# A minibinder for an Oscillospiraceae transcriptional repressor

The target is a transcriptional repressor from Oscillospiraceae, or possibly one domain of it.

Target sequence: MENLKAILKQNGIQVTQQRLDVLRVLKELNTHVTVDDVLAALKDRNINLTVATAYNILNTFEKKNVIMKINTAGEPVIYDVNTHDHIHVCDCETREVQDYDDRELMDLINGYFEKHPIKGVELKRVDVNIIGCIKH

Starting binder sequence: NEEDEIDAMLLKIATLLYYRLLNKKKEFEGIKQLTVTLVVETNSKKKIRRTLMITKEEARDLIEAQQ

In silico complex, binder last:
């Protein structure tokens, strides 16, 4: 599924050109982005959105699980278009966010939930953020 | 209720992650905080998002209490 319109429709989001443009740049960047990163990428395509409009679009995408918000316990808010289970590491000094691949750790988490299911509840996603001071 | 069970699960997962990270990954010795978010769907199709933020000190206390 590479059609941007289909992604929005499948997630219950009304298709508008502004939303398509934001989703396109999110897919092109394919990394951890702030609102300012999105605005800069749009500007490179001669598309100008207000901060408020971009924020509202990103929040709608997050609420509908098209993107995820990475909780770094501070500003700025960081978004990730990759919504599959994975782990993020945030450096406490630089505030840089990296994906951390640890299949063994993710298998442990998913296995625990499968072994201890909650009646009437289906697990849809687990997001893990690690915040640490990495020695240089 | 369902929210209480989800919160208990969050706490257990966060504790397990801290234990694994401290024992298995030397690069994570400088961890200060772990945040775990669960996104779940109930039988009534309600989507619930619950987040637990736990510090290194809180995780250590939890691990010791489970011994």
């Amino acid at each position: 599924m590479e059609n941007l319109k289909a992604i929005l429709k499948q997630n219950g989001i009304q298709v508008t050109q502004q939303r398509l443009d934001v989703l396109r740049v999110l897919k092109e960047l394919n990394t951890h982005v702030t609102v300012d990163d999105v605005l800069a990428a749009l500007k490179d395509r001669n598309i100008n959105l207000t901060v408020a409009t971009a924020y509202n679009i990103l929040n709608t995408f997050e609420k509908k699980n098209v993107i995820m918000k990475i909780n770094t316990a501070g500003e700025p808010v960081i978004y990730d278009v990759n919504t599959h289970d994975h782990i993020h590491v945030c450096d406490c000094e630089t505030r840089e966010v990296q994906d951390y691949d640890d299949r063994e750790l993710m298998d442990l988490i998913n296995g625990y939930f499968e072994k201890h299911p909650i009646k009437g509840v289906e697990l849809k996603r687990v997001d893990v953020n690690i915040i640490g001071c990495i020695k240089h | 209720n369902e929210e209480d069970e989800i919160d208990a699960m969050l706490l257990k997962i966060a504790t397990l992650l801290y234990y694994r990270l401290l024992n298995k990954k030397k690069e994570f010795e400088g961890i200060k905080q772990l945040t775990v978010t669960l996104v779940v769907e109930t039988n009534s199709k309600k989507k619930i998002r619950r987040t637990l933020m736990i510090t290194k000190e809180e995780a250590r206390d939890l691990i010791e209490a489970q011994q």

All structures and effects on binding described here are computed predictions, not measurements.

## Design 1: position 5

With E to A at position 5, the new binder is predicted to match its parent, the starting sequence. This residue in the binder's first helix rests against target I118 as either glutamate or alanine, which suggests that its charge adds little. The parent stays.

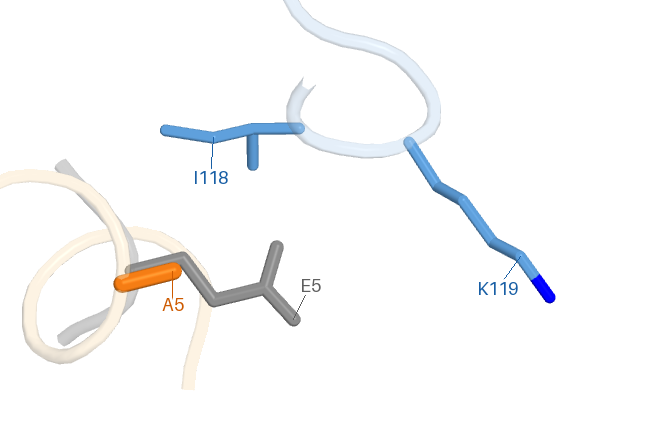
E to A at position 5 beside target I118 and K119, with the old side chain gray, the new one orange and target residues blue. The close-ups each come from a single predicted structure, whose polar contacts are dashed; the text goes by what most predictions agree on, which may be fewer bonds.

## Design 2: position 20

This design tests R to F at position 20, and is predicted to bind more strongly than the parent. In the first helix, binder R20 forms a salt bridge with target E104 and lies against L105 and L108. Phenylalanine gives up the bridge but touches all three residues. A hydrophobic ring probably suits the two leucines better than a charged side chain does. This design becomes the parent.

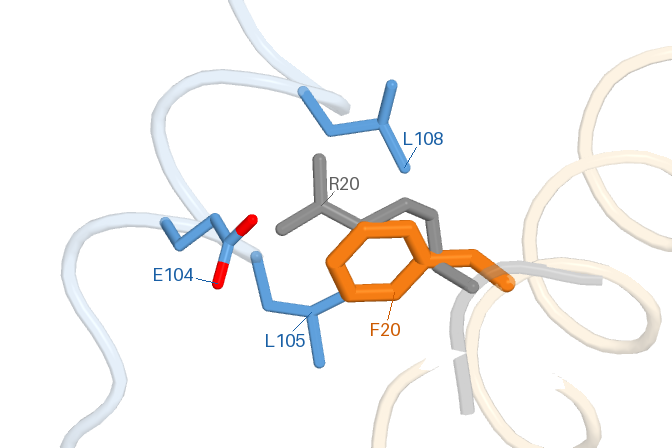
R to F at position 20, with target E104, L105 and L108.

## Design 3: position 39

The mutation is V to L at position 39. Predicted verdict: neutral. This residue in the binder's first strand keeps its backbone hydrogen bonds to target K124 and R125. Leucine adds side-chain contact with target N65 and K124, apparently to little effect, and is not kept.

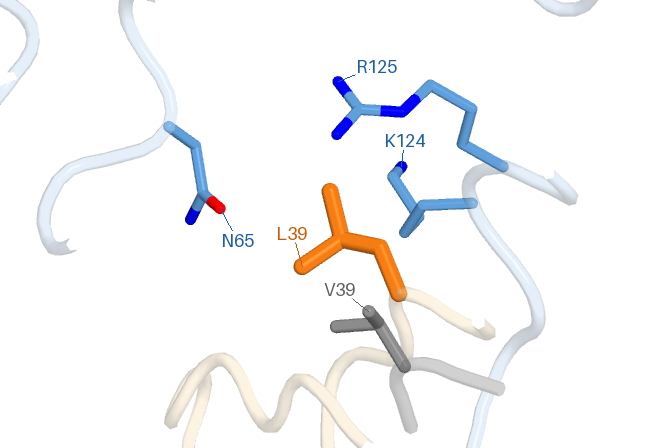
V to L at position 39, with target N65, K124 and R125.

## Design 4: positions 17 and 32

With L to F at position 17 and K to H at position 32, the parent is predicted to remain the better binder. In the helix, binder F17 retains target L105, I109 and V128 and also reaches I87 and I130. In the strand, binder H32 keeps its backbone bond to target I131 but loses contact with C133. The ring may crowd the hydrophobic surface, or the lysine may be missed. Both mutations are dropped.

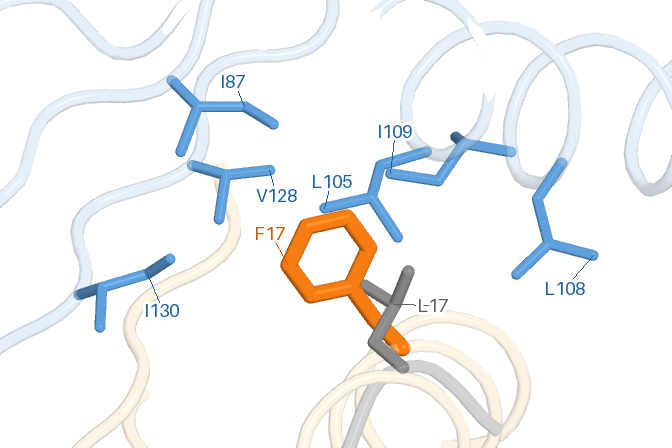
L to F at position 17, among target I87, L105, I109, V128 and I130.

## Design 5: positions 2 and 25

This design combines E to D at position 2 with K to R at position 25. It is expected to bind as strongly as the parent. Binder E2 only grazes target G120 and V121, and the shorter aspartate has no stable contact. In the loop, binder R25 preserves the lysine's salt bridges to target D102 and E104. Both swaps conserve charge, and neither is kept.

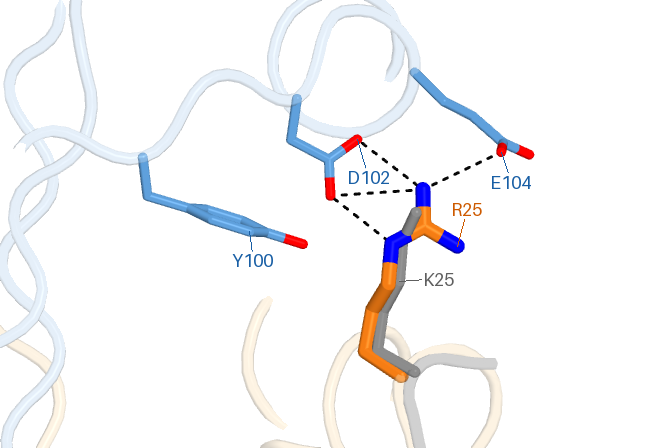
K to R at position 25, with target Y100, D102 and E104.

## Design 6: positions 9, 17 and 40

The mutations are M to L at position 9, L to I at position 17 and V to A at position 40. Predicted verdict: gain. Binder L9 keeps target Y112, F113 and I118 but loses H116, while binder I17 retains target L105, I109 and V128. In the strand, binder A40 touches target L123 but gives up V121. These hydrophobic side chains may fit together better despite making fewer contacts, though no single mutation can be credited. All three enter the new parent.

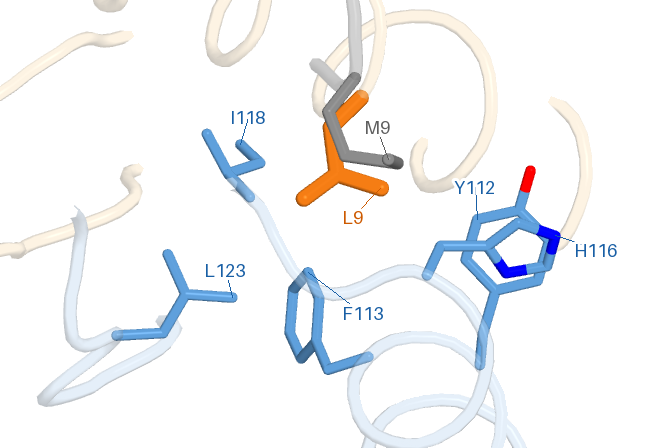
M to L at position 9, with target Y112, F113, H116, I118 and L123.

## Design 7: positions 28 and 37

If F to A at position 28 and T to L at position 37 go ahead, the parent is expected to be the stronger binder. In the loop, binder F28 covers target V89, Y100, I130 and I134, and alanine loses all of that. In the strand, binder L37 keeps the backbone bond to target D127 and leans on that residue, but lacks the threonine's hydrogen bond to N71. Losing the ring is a plausible cause, although losing the hydroxyl could also matter. The parent stays.

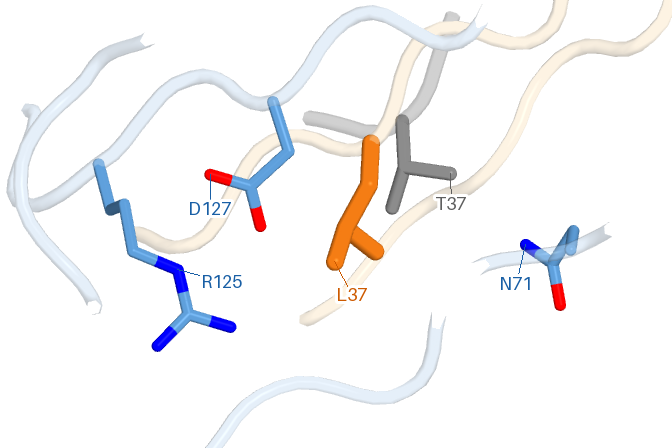
T to L at position 37, with target N71, R125 and D127.

## Design 8: positions 2 and 27

This design pairs E to K at position 2 with E to G at position 27. It is predicted to bind more tightly than the parent. Binder K2 keeps the contact with target V121 and adds a hydrogen bond to the K119 backbone. Loop position 27 only brushes target I134 and K135 before and after. The new bond, the removal of two negative charges or a more flexible loop could each contribute. Both mutations are carried forward.

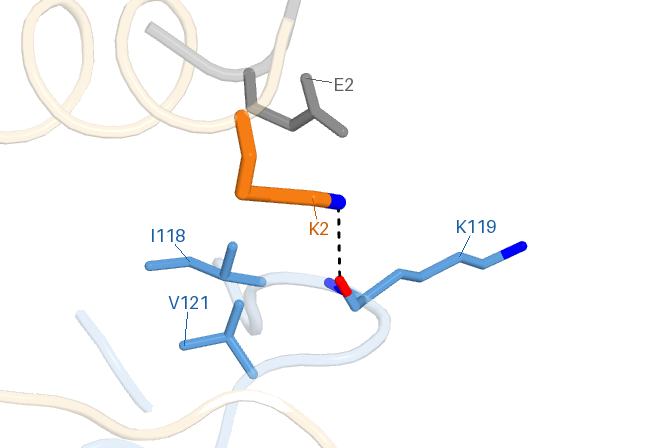
E to K at position 2, with target I118, K119 and V121.

## Design 9: positions 25, 40 and 42

The mutations are K to Y at position 25, A to T at position 40 and T to L at position 42. Predicted verdict: loss. Binder Y25 replaces a salt bridge to target D102 with a hydrogen bond. Along the strand, binder T40 presses against target V121 and L123, and binder L42 against target G120, where the parent's residues make only light contact. The lost charge pair or the added bulk may be responsible. None is kept.

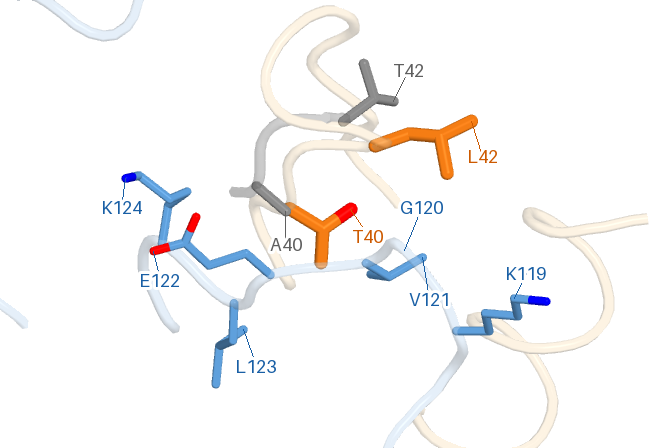
A to T at position 40 and T to L at position 42, along target K119 to K124.

## Design 10: position 40

With A to F at position 40, the parent is predicted to hold its lead. The ring contacts target I118, V121, E122 and L123, but the salt bridge from neighboring binder E41 to target K124 disappears, among other shifts. Room here seems limited, so a large side chain may disturb the paired strands. That reading also fits designs 6 and 9. Alanine stays.

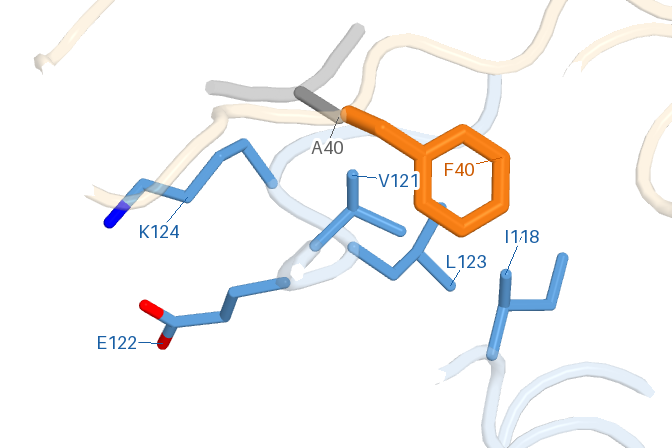
A to F at position 40, with target I118, V121, E122, L123 and K124.

## Design 11: position 13

This design tests I to A at position 13, and is predicted to bind about as well as the parent. On the helix, alanine loses target I109 but still touches Y112 and F113. A backbone hydrogen bond also appears between binder L9 and target Y112, perhaps offsetting the lost contact. The parent is unchanged.

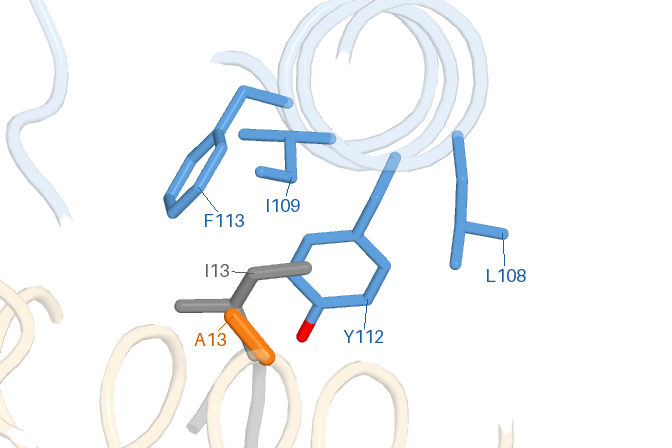
I to A at position 13, with target L108, I109, Y112 and F113.

## Design 12: position 12

The mutation is K to R at position 12. Predicted verdict: neutral. Both side chains are long and positively charged, and both lie against target Y112 from the binder's helix. They appear interchangeable, and lysine stays.

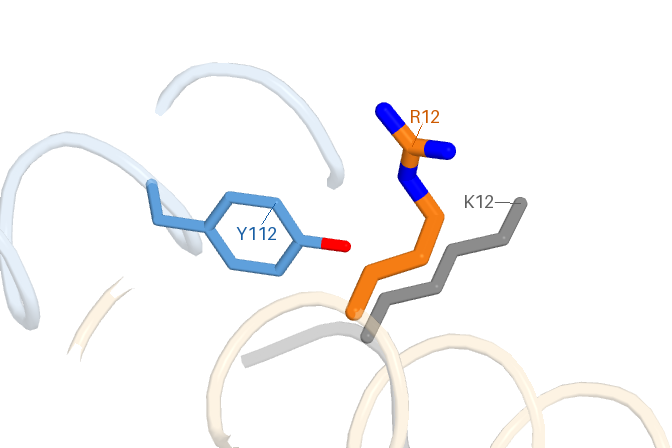
K to R at position 12, beside target Y112.

## Design 13: position 33

With Q to E at position 33, the new binder is expected to match the parent. Either residue touches target I131 and bonds to it backbone to backbone. This strand pairing does not involve the side chain, which probably explains why the added charge is tolerated. The mutation is not kept.

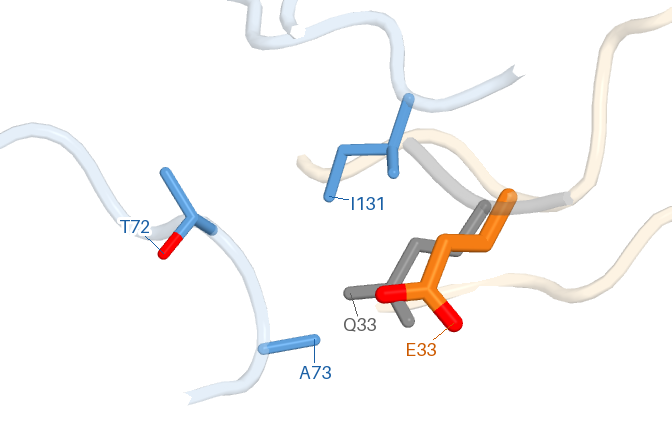
Q to E at position 33, with target T72, A73 and I131.

## Design 14: positions 12, 13 and 33

This design combines K to R at position 12, I to A at position 13 and Q to E at position 33. Its predicted binding is level with the parent's. Binder R12 now hydrogen bonds to target Y112, binder A13 again loses target I109, and binder E33 stays paired with target I131. Three individually neutral mutations show no benefit together, so the parent stays.

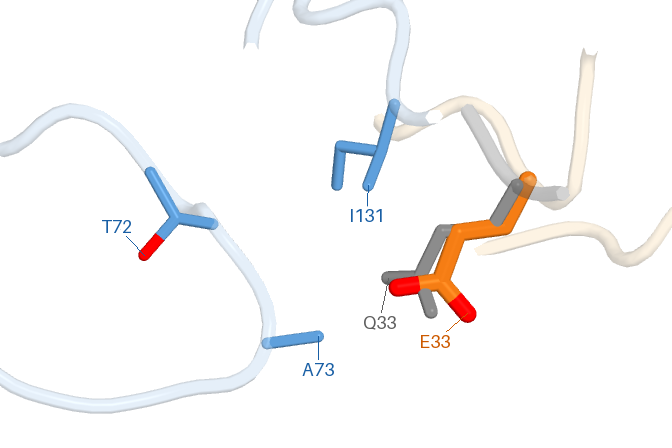
Q to E at position 33 in the combined design, with target T72, A73 and I131.

## Design 15: positions 16, 36 and 47

The mutations are L to V at position 16, V to S at position 36 and K to V at position 47. Predicted verdict: loss. Binder V16 keeps target Y112 and adds L108, while position 36 has little target contact either way. In the second strand, binder V47 loses the lysine's hydrogen bond to target N11. That may matter, as may valine's poor fit to helices or serine's weaker preference for strands. All three are dropped.

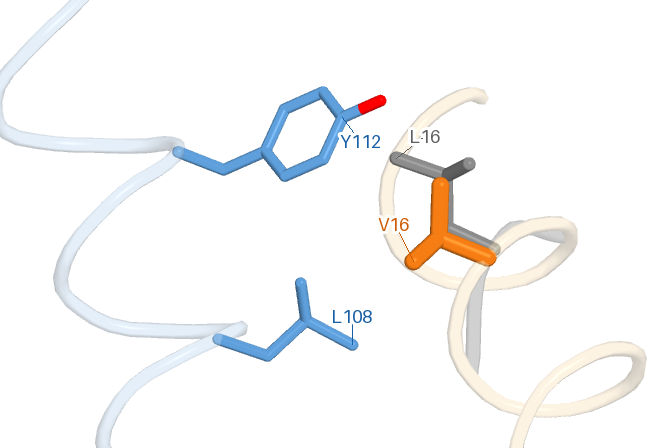
L to V at position 16, with target L108 and Y112.

## Design 16: positions 16, 39 and 43

If L to Y at position 16, V to Q at position 39 and N to Y at position 43 go ahead, predicted binding stays about the same. Binder Y16 still rests on target Y112, and binder Q39 keeps its backbone bonds to target K124 and R125. In the loop, binder Y43 touches target G120 but loses the backbone bond to it. The main contacts largely survive, and the parent is retained.

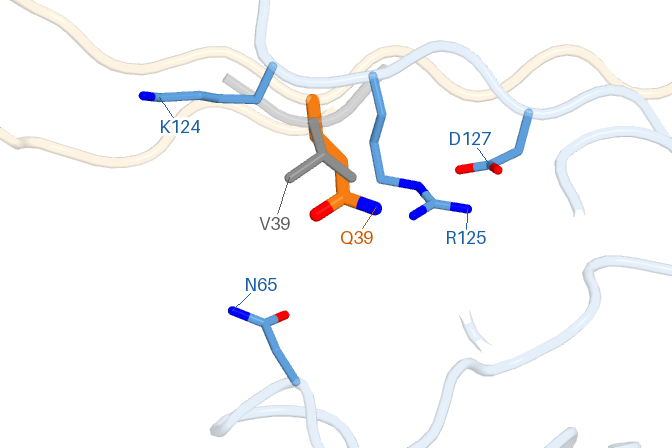
V to Q at position 39, with target N65, K124, R125 and D127.

## Design 17: positions 13 and 39

This design pairs I to A at position 13 with V to L at position 39. It is modelled as binding as strongly as the parent. Binder A13 gives up target I109 but keeps Y112 and F113, and binder L39 reproduces the valine's contacts with target K124 and R125. Both positions again appear tolerant, and neither mutation is kept.

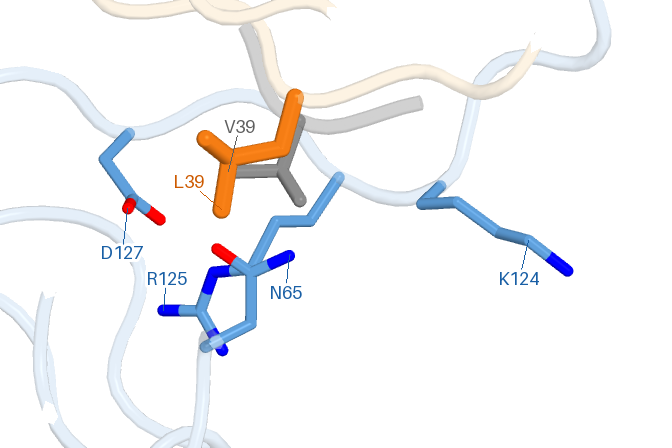
V to L at position 39, with target N65, K124, R125 and D127.

## Design 18: position 31

The mutation is I to R at position 31. Predicted verdict: a large loss. Both residues touch target I130 from the binder's loop, but with arginine, binder F28 loses target I130 and binder K25 loses its salt bridge to target D102. A charge against this hydrophobic patch probably unsettles the surrounding loop. Isoleucine stays.

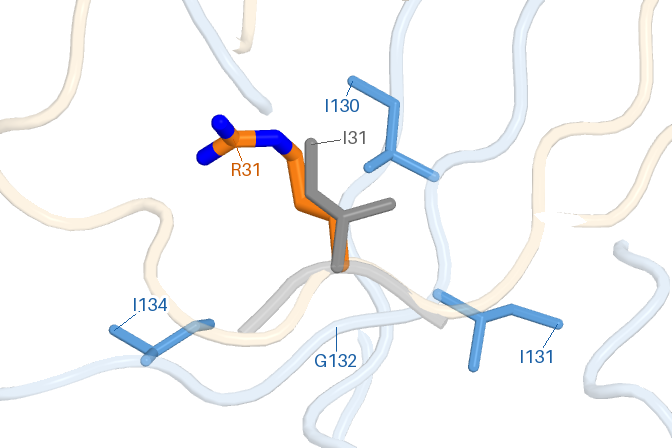
I to R at position 31, with target I130, I131, G132 and I134.

## What this target wants from a binder

Design 8 is the best overall, with a confidently modelled interface and far stronger predicted binding than the start. It carries E to K at position 2, M to L at 9, L to I at 17, R to F at 20, E to G at 27 and V to A at 40.

Final binder sequence: NKEDEIDALLLKIATLIYYFLLNKKKGFEGIKQLTVTLVAETNSKKKIRRTLMITKEEARDLIEAQQ

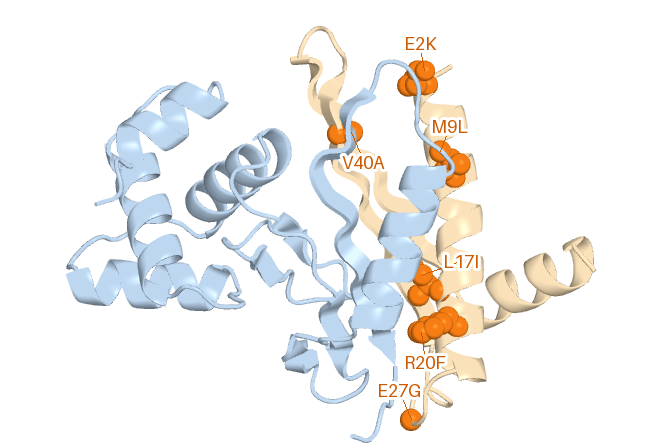
The final complex, with the target pale blue, the binder pale orange and side chains that differ from the start as orange spheres.

The predictions favor a binder strand that pairs with the target's, through backbone bonds running from binder G30 to N43 against target C133 to G120. Side chains at binder positions 33 and 39 can vary, while position 40 does best small.

Beside the strand, they favor a hydrophobic helix face, with binder L9, I17 and F20 covering target L105, L108, I109, Y112 and I118. Phenylalanine at position 20 is the only improvement traced to one mutation. Binder positions 5, 12 and 13 tolerate the substitutions tried.

The binder's loop appears to need hydrophobic I31 and probably F28 over target I130, with a positive residue at position 25 near target D102. Binder K2 and K47 add hydrogen bonds at the edges, though their individual value is untested.

Above all, the predictions argue against arginine at binder position 31, and then against a large ring at position 40. Extra contacts alone do not reliably improve predicted binding.